The target, a DUF1569 domain-containing protein from Chitinophagaceae: MKVDINKREELNKLFDEITETTTGSWGVMKAQNMIEHLAMIIEHSNGKRTIEQRTTDEEANAIKQKMIYSDMEIPQGLKSPLLPEEAAPFRFSNLDEAKKDLIKQLDDFEMYFKNNPEAKPTQPRMGPLNHNEWIILHNKHLTHHFKQFGVLVAE

The starting design, a 67-residue minibinder: QEYKSPEEFFKEMFKLYKKLEKKTKDADLLMANMFLAFDEYDYNEDLDKEEVIKSAKKLLEEFRKKQ

Backbone model:
């Protein structure tokens, strides 16, 4: 019951289950907010956007060990993320355009690392991550939000 | 009430995590909360930083009461 971004056909079936009426079990994001949020994060791993590390190296390593190198799953029903009480404005005109953008960012992520296999784009809390570390993070992050929105069964 | 910025809140959350990390599985919940809290903040330039701080304080208070 986990997302694998390398299994694109299965991932696309999950995207097809998300509609304008799909709602989250917690938090303030609408379905389109969630899709746009995921795309923005992937843009920081595919060479299009950069961001500085905002942690000490000790902090970054501690976070990386728990989030990437441990079996910890992001708990469901957590009343984080710490967002405003109102949803953000949409960046795309509709959900379908937001989905097309997310799919493009995933395609560009695959191409970026194909062309730059030794790249280590910075994650602001974990520092530089290699290709496999980014895959693990994206899988966990998408899994969390797809469970939040009822696309995957929450455990 | 002493948090003047999201980064001050992050430092307090990380301190609490380090205190608890080998003593309780609740430290994993704190790590997950900290990561998720900053997931939106770090990537959204338009986010109202004061609202983020307000929400972060509520979360930390809830976590401390649970301990």
């Amino acid at each position: 019951m986990k997302v694998d971004i390398n299994k694109r056909e299965e991932l696309n079936k999950l995207f097809d289950e998300i509609t304008e009426t799909t709602t989250g079990s917690w938090g303030v994001m609408k379905a389109q907010n969630m899709i746009e949020h995921l795309a923005m994060i992937i843009e920081h791993s595919n060479g299009k956007r950069t961001i500085e590390q905002r942690t000490t190296d000790e902090e970054a390593n501690a976070i990386k060990q728990k989030m990437i190198y441990s079996d910890m799953e992001i708990p469901q029903g957590l009343k984080s993320p710490l967002l405003p009480e109102e949803a953000a404005p949409f960046r795309f005109s509709n959900l379908d355009e937001a989905k097309k953008d997310l799919i493009k960012q995933l395609d560009d992520f695959e191409m970026y690392f194909k062309n730059n296999p030794e790249a280590k784009p910075t994650q602001p809390r974990m520092g530089p991550l290699n290709h496999n570390e980014w895959i693990i993070l994206h899988n966990k992050h998408l899994t969390h939000h797809f469970k939040q929105f009822g696309v995957l069964v929450a455990e | 009430q002493e948090y003047k910025s999201p980064e001050e809140f992050f430092k307090e959350m990380f301190k609490l995590y380090k205190k608890l990390e080998k003593k309780t599985k609740d430290a994993d919940l704190l790590m997950a909360n900290m990561f998720l809290a900053f997931d939106e903040y770090d990537y959204n330039e338009d986010l109202d930083k004061e609202e983020v701080i307000k929400s972060a304080k509520k979360l930390l208070e809830e976590f401390r009461k649970k301990q």

The binder's second helix lies across a largely hydrophobic stretch of the target that includes I63, M67, I74, L78 and M126. Its first helix meets the target around E59 and R125, and its third reaches the target loop around L82. All structures and outcomes here are computed predictions, with no experiment behind them. Each round mutates the incumbent, the best design so far.

## Round 1: D39T

Binder D39, on helix 2, hydrogen-bonds to target H37 and H141. If the binder carried D39T, would its predicted binding get stronger? Yes, it would, and this becomes the incumbent.

T39 hydrogen-bonds to target Q123 instead. Binder F35 and Y43 gain packing, though L36 loses target H144. A small neutral side chain may be easier to bury here than a carboxylate.

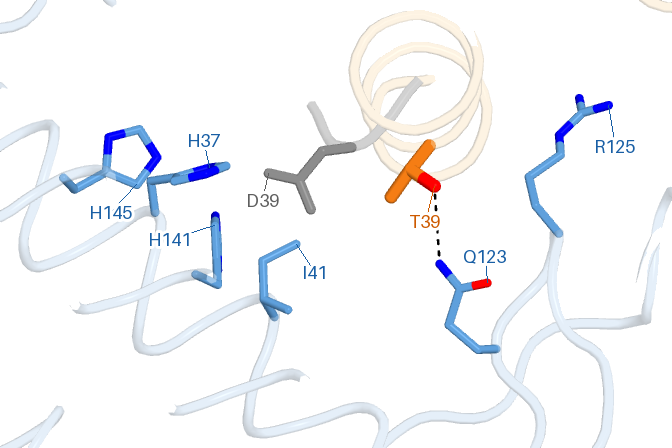
D39T, with the old side chain gray, the new one orange, and target residues including H37, Q123 and H141 blue. Only one of the repeated predictions is pictured each time, with dashes for its possible hydrogen bonds; the text follows the consensus of the predictions, so the two can differ.

## Round 2: F9A and E51K

Binder F9, on helix 1, has no lasting target contact, and E51, on helix 3, only grazes target P81. What do F9A and E51K mean for modelled binding? It is enhanced, and both mutations carry forward.

Neither new residue holds a contact with the target, so the contacts leave this gain unexplained.

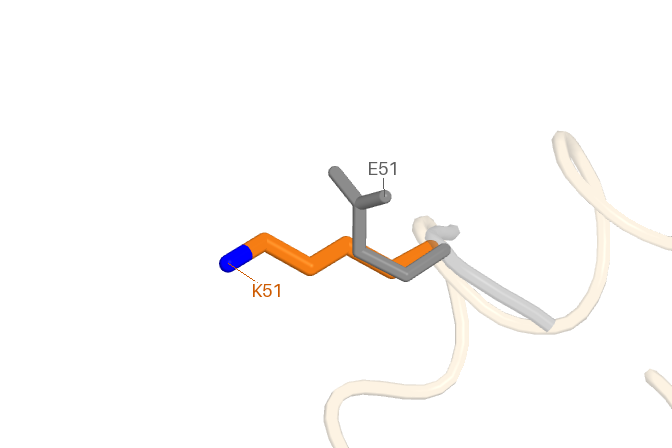
E51K, with no target residue near enough to draw.

## Round 3: E40R

Binder E40, on helix 2, hydrogen-bonds to target H37. Does E40R weaken or strengthen predicted binding? Neither; it holds steady, and the incumbent stays.

R40 merely brushes target M29, H37 and P84, suggesting that the old hydrogen bond is dispensable.

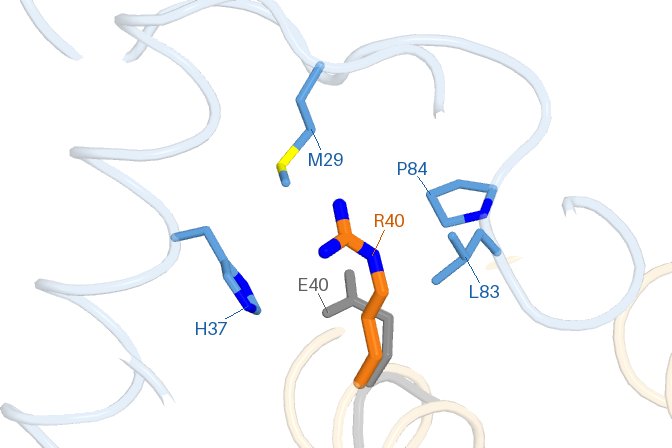
E40R beside target M29, H37, L83 and P84.

## Round 4: M31F and E45I

Binder M31, on helix 2, rests against target I63, K66 and M67, while loop residue E45 has no regular partner. What is the predicted effect of M31F with E45I? Negative, so both are dropped.

F31 adds target M72 and I45 stays unengaged, but binder F10 and K11 lose packing against target E59, as D28 does against target K66. The rigid ring may displace its neighbours, though either mutation could be responsible.

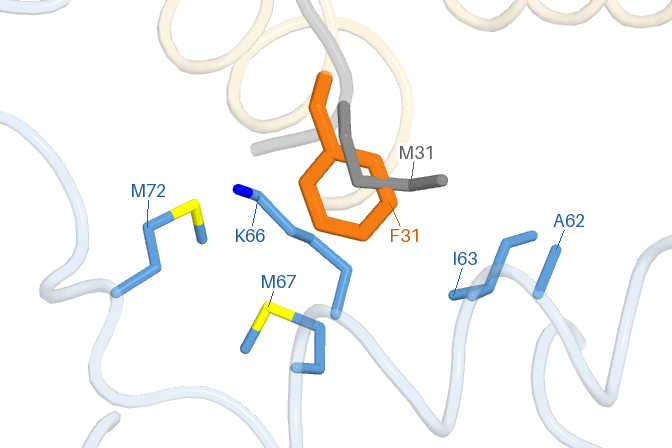
M31F among target I63, K66, M67 and M72.

## Round 5: E7P and F14W

On helix 1, binder E7 forms a salt bridge with target R125, and F14 lies against target E59 and A62. Do E7P and F14W compromise binding? Yes, it is predicted to suffer, and the incumbent stands.

W14 also reaches target E58, but P7 loses the bridge. That loss, proline's constrained backbone or tryptophan's bulk could each contribute.

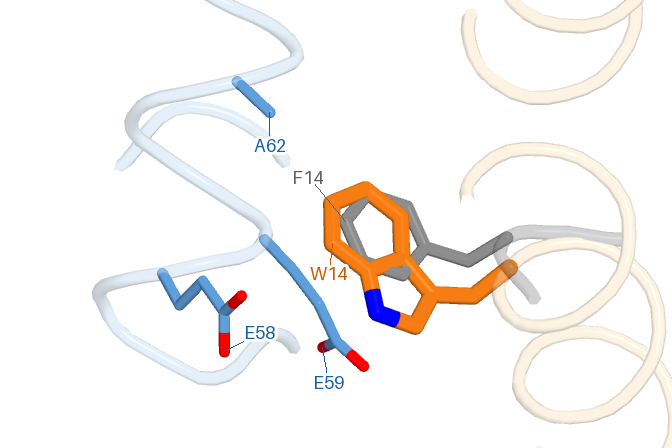
F14W beside target E58, E59 and A62.

## Round 6: L29D

Binder L29, early in helix 2, leans on target P75. Would L29D make predicted binding stronger? No, it stays about the same, and leucine remains.

D29 hardly reaches that proline, while binder F14 and K18 pick up target E58, and K22 gains a backbone hydrogen bond with target K66. These additions may offset the lost packing.

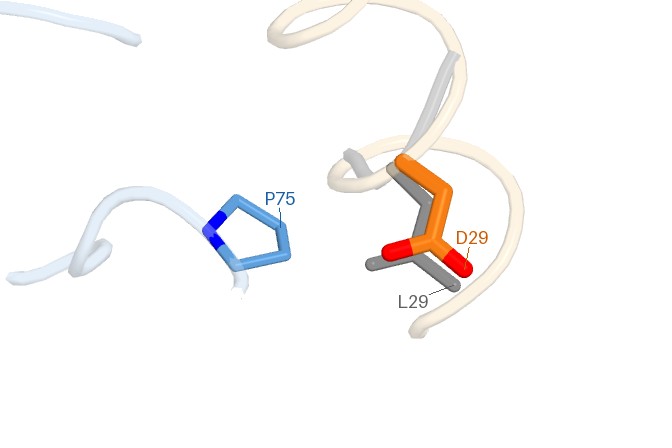
L29D next to target P75.

## Round 7: D28L and Y43S

At one end of helix 2, binder D28 touches target M72 and forms a salt bridge with K66. At the other, binder Y43 nestles among target M40, I41, H44, I51 and P124. What follows from D28L with Y43S? Greatly reduced predicted binding, so neither is kept.

L28 retains the packing without the bridge, and S43 scarcely reaches the pocket. The binder shifts, and its T39 loses target Q123. Emptying the pocket and breaking the charge pair are both plausible causes.

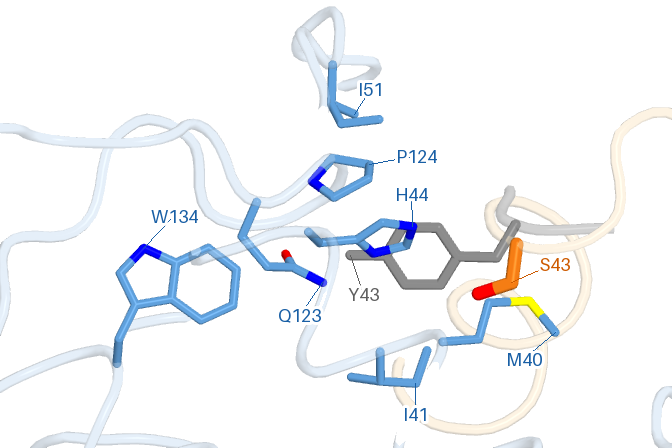
Y43S among target M40, I41, H44, I51 and P124.

## Round 8: F10E and K11E

On helix 1, binder F10 sits against target T55, E59, I63 and R125, and binder K11 forms a salt bridge with that same E59. Do F10E and K11E weaken or strengthen modelled binding? They weaken it sharply and are discarded.

E10 pairs with target R125, which binder E7 loses, but also sits near the negative target E59. E11 loses contact. Charge repulsion and the missing aromatic ring probably both hurt.

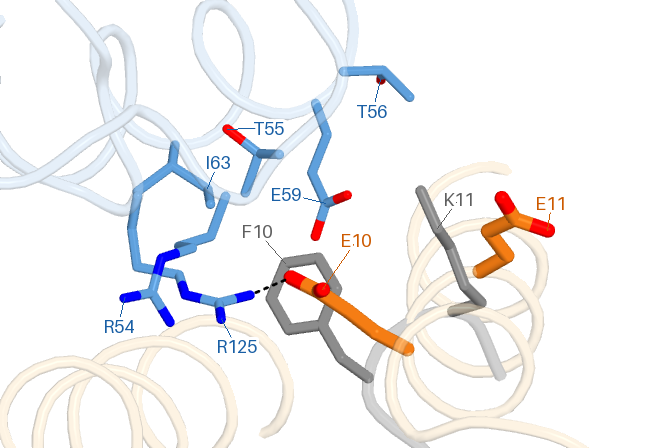
F10E and K11E near target T55, E59, I63 and R125.

## Round 9: Y17F and D42N

Binder Y17, on helix 1, grazes target K66. Binder D42, on helix 2, touches target P124 and forms salt bridges with R54 and R125. What is the expected effect of Y17F with D42N? Negative, leaving the incumbent in place.

F17 settles against target K66. N42 keeps target P124 and hydrogen-bonds to R125, but both bridges vanish. The missing charge is a likely cause, though this pair cannot isolate it.

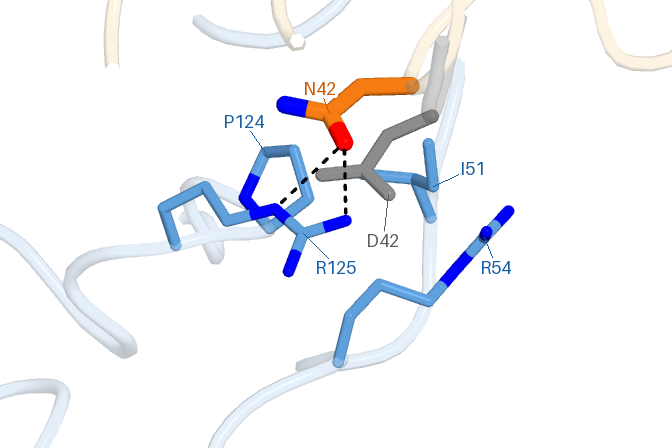
D42N beside target R54, P124 and R125.

## Round 10: F14Y

Binder F14 rests on target E59 and A62. Does F14Y compromise predicted binding? No, it is intact but no better, so phenylalanine stays.

Y14 keeps both partners, although binder F10 loses target E59. The added hydroxyl appears to offer little.

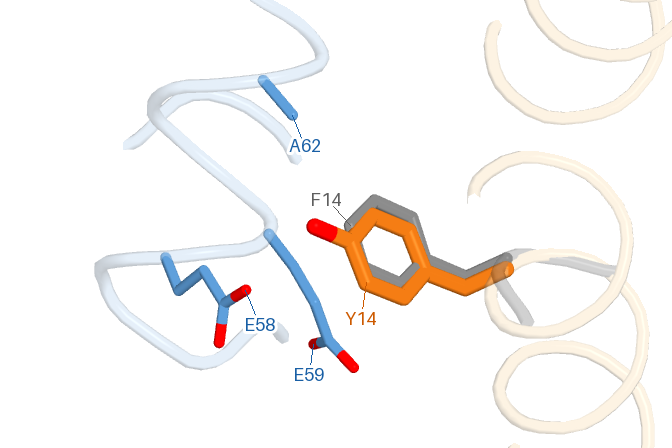
F14Y beside target E58, E59 and A62.

## Round 11: S55H

Binder S55, on helix 3, touches target P81 and L82 and hydrogen-bonds to the P81 backbone. With S55H, would modelled binding get stronger? No, it would stay about level, and the incumbent is unchanged.

H55 keeps only the packing against target P81, so serine's hydrogen bond seems inessential.

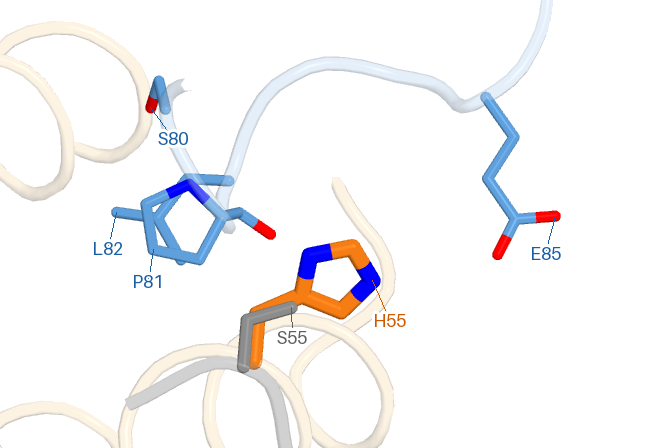
S55H near target S80, P81, L82 and E85.

## Round 12: D42W

Binder D42 pairs with target R54 and R125. What is the consequence of D42W? Much reduced binding is predicted, and aspartate stays.

W42 lies against both arginines but cannot balance their charge, and binder E7 and K11 lose their salt bridges too. Bulk is apparently a poor substitute for a small acid here.

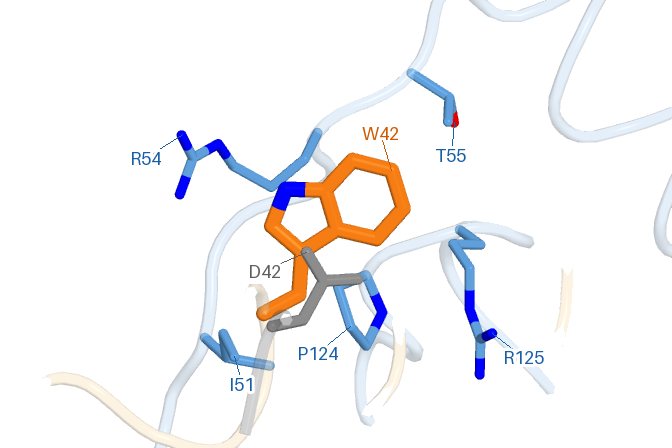
D42W among target I51, R54, P124 and R125.

## Round 13: A32I and F35Y

On helix 2, binder A32 touches target P75, while F35 sits among target I63, M67, Q123, R125, M126 and L137. Do A32I and F35Y weaken or strengthen predicted binding? Neither, and they are not carried forward.

I32 adds target M72 and I74, and Y35 hydrogen-bonds to target Q123 but leaves R125. Packing elsewhere is both gained and lost, so the changes may cancel.

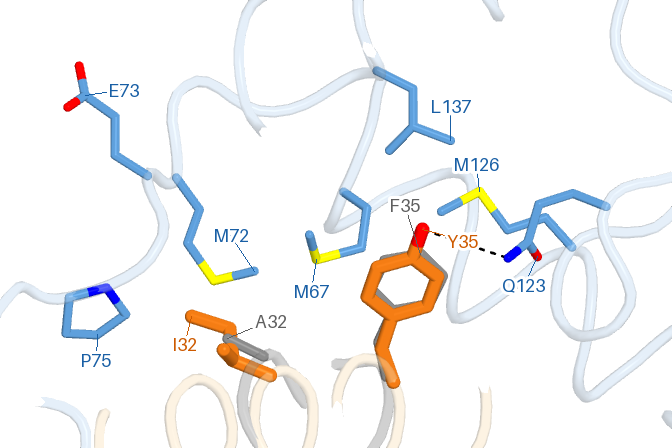
F35Y and A32I among target M67, M72, P75, Q123 and L137.

## Round 14: F38Y and D42W

Binder F38, on helix 2, contacts target L82 and R125, and D42 bridges target R54 and R125. What is the computed effect of F38Y with D42W? Strongly negative, so the incumbent holds.

Y38 keeps only target L82, and W42 offers packing without salt bridges. D42W alone already brings a large predicted loss, so it probably suffices to explain this one.

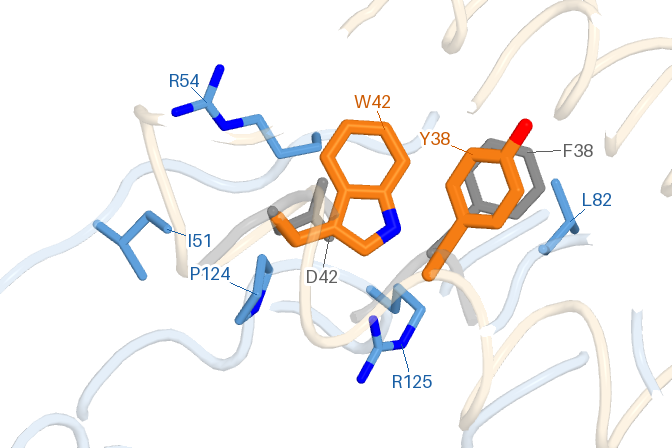
D42W and F38Y near target R54, L82, P124 and R125.

## Round 15: F14Y and D42E

Binder F14 meets target E59 and A62, and D42 pairs with the two target arginines. Do F14Y and D42E compromise modelled binding? Yes, they do, and both are set aside.

Both new residues keep the old partners, salt bridges included. Since F14Y alone is neutral, D42E is the likelier cause. The contacts do not show why, but the longer acid may fit less comfortably.

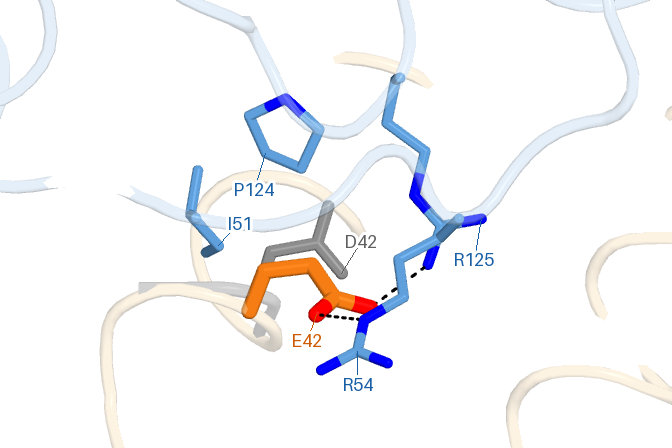
D42E beside target R54, P124 and R125.

## Round 16: F10W and S55V

Binder F10 lies against target T55, E59, I63 and R125, and S55 meets target P81 and L82. With F10W and S55V, would predicted binding get stronger? Yes, and the pair joins the incumbent.

W10 keeps target T55, I63 and R125 and now hydrogen-bonds to E59, presumably through its ring NH. V55 keeps only target L82. The new bond or a more hydrophobic partner for that leucine could explain the gain.

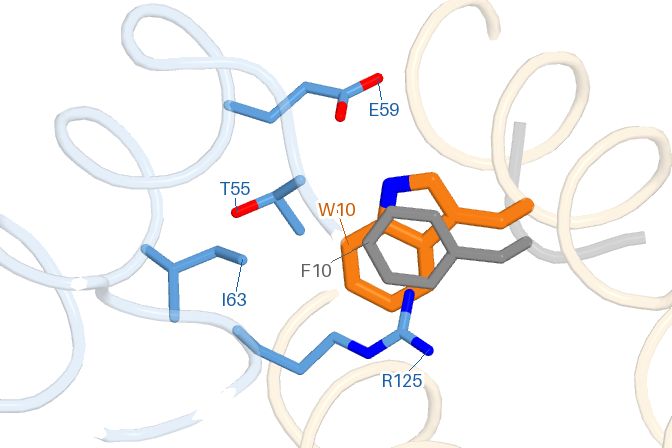
F10W among target T55, E59, I63 and R125.

## Round 17: M31I and F38E

Binder M31 now touches target A62, I63 and K66, and F38 rests on target R125. What do M31I and F38E mean for predicted binding? It falls steeply, and neither is adopted.

I31 trades target A62 for M67, and E38 touches target R125 without forming a salt bridge. Binder W10 loses target T55, E59 and I63. Branching at 31 or an unpaired charge at 38 may unsettle the tryptophan.

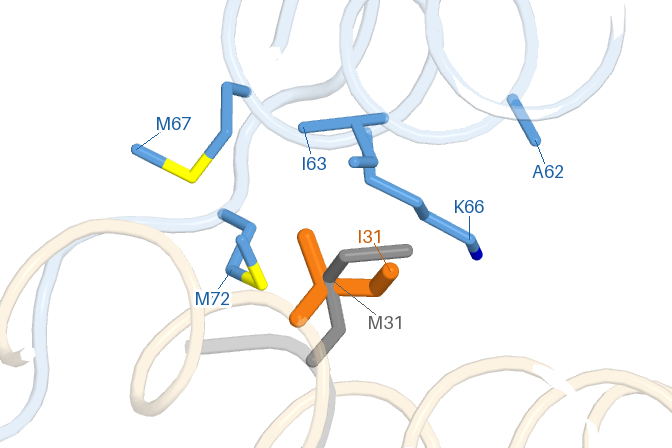
M31I among target A62, I63, K66 and M67.

## What the target wants

The best design carries F9A, F10W, D39T, E51K and S55V. It is predicted to bind far better than the start, with a confidently modelled interface.

Its sequence: QEYKSPEEAWKEMFKLYKKLEKKTKDADLLMANMFLAFTEYDYNEDLDKEKVIKVAKKLLEEFRKKQ

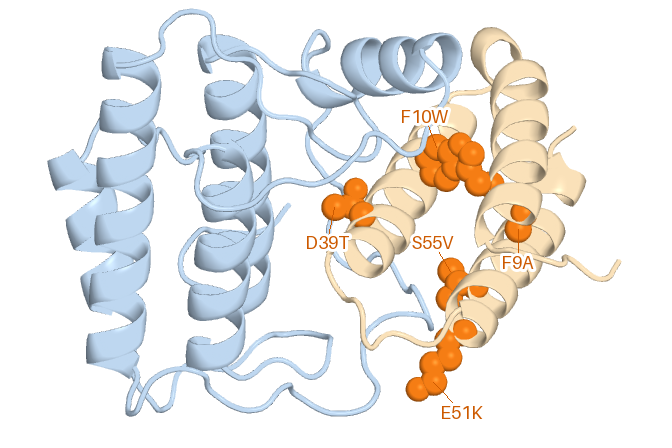
The final complex, with the target pale blue, the binder pale orange and side chains that differ from the start as orange spheres.

The predictions favor a binder whose second helix presents a hydrophobic face: M31, F35, L36 and F38, with Y43 filling the pocket by target M40 and I41. Within that face, they prefer neutral threonine to aspartate at 39. At 42 they prefer aspartate, facing target R54 and R125, since every variant that replaces it fares worse.

On helix 1, the favored design has aromatics at 10 and 14, with W10 and K11 both engaging target E59. It also pairs binder D28 with target K66 and rests V55 on target L82. Binder positions 29, 40 and 55 tolerate change.

The predictions argue against tryptophan at 42 and acids at 10 and 11 together. Shrinking 43, replacing M31 and putting an acid at 38 also look risky, though each appears only alongside another mutation. Extra contacts alone do not reliably improve predicted binding, especially when they come at the cost of an existing salt bridge.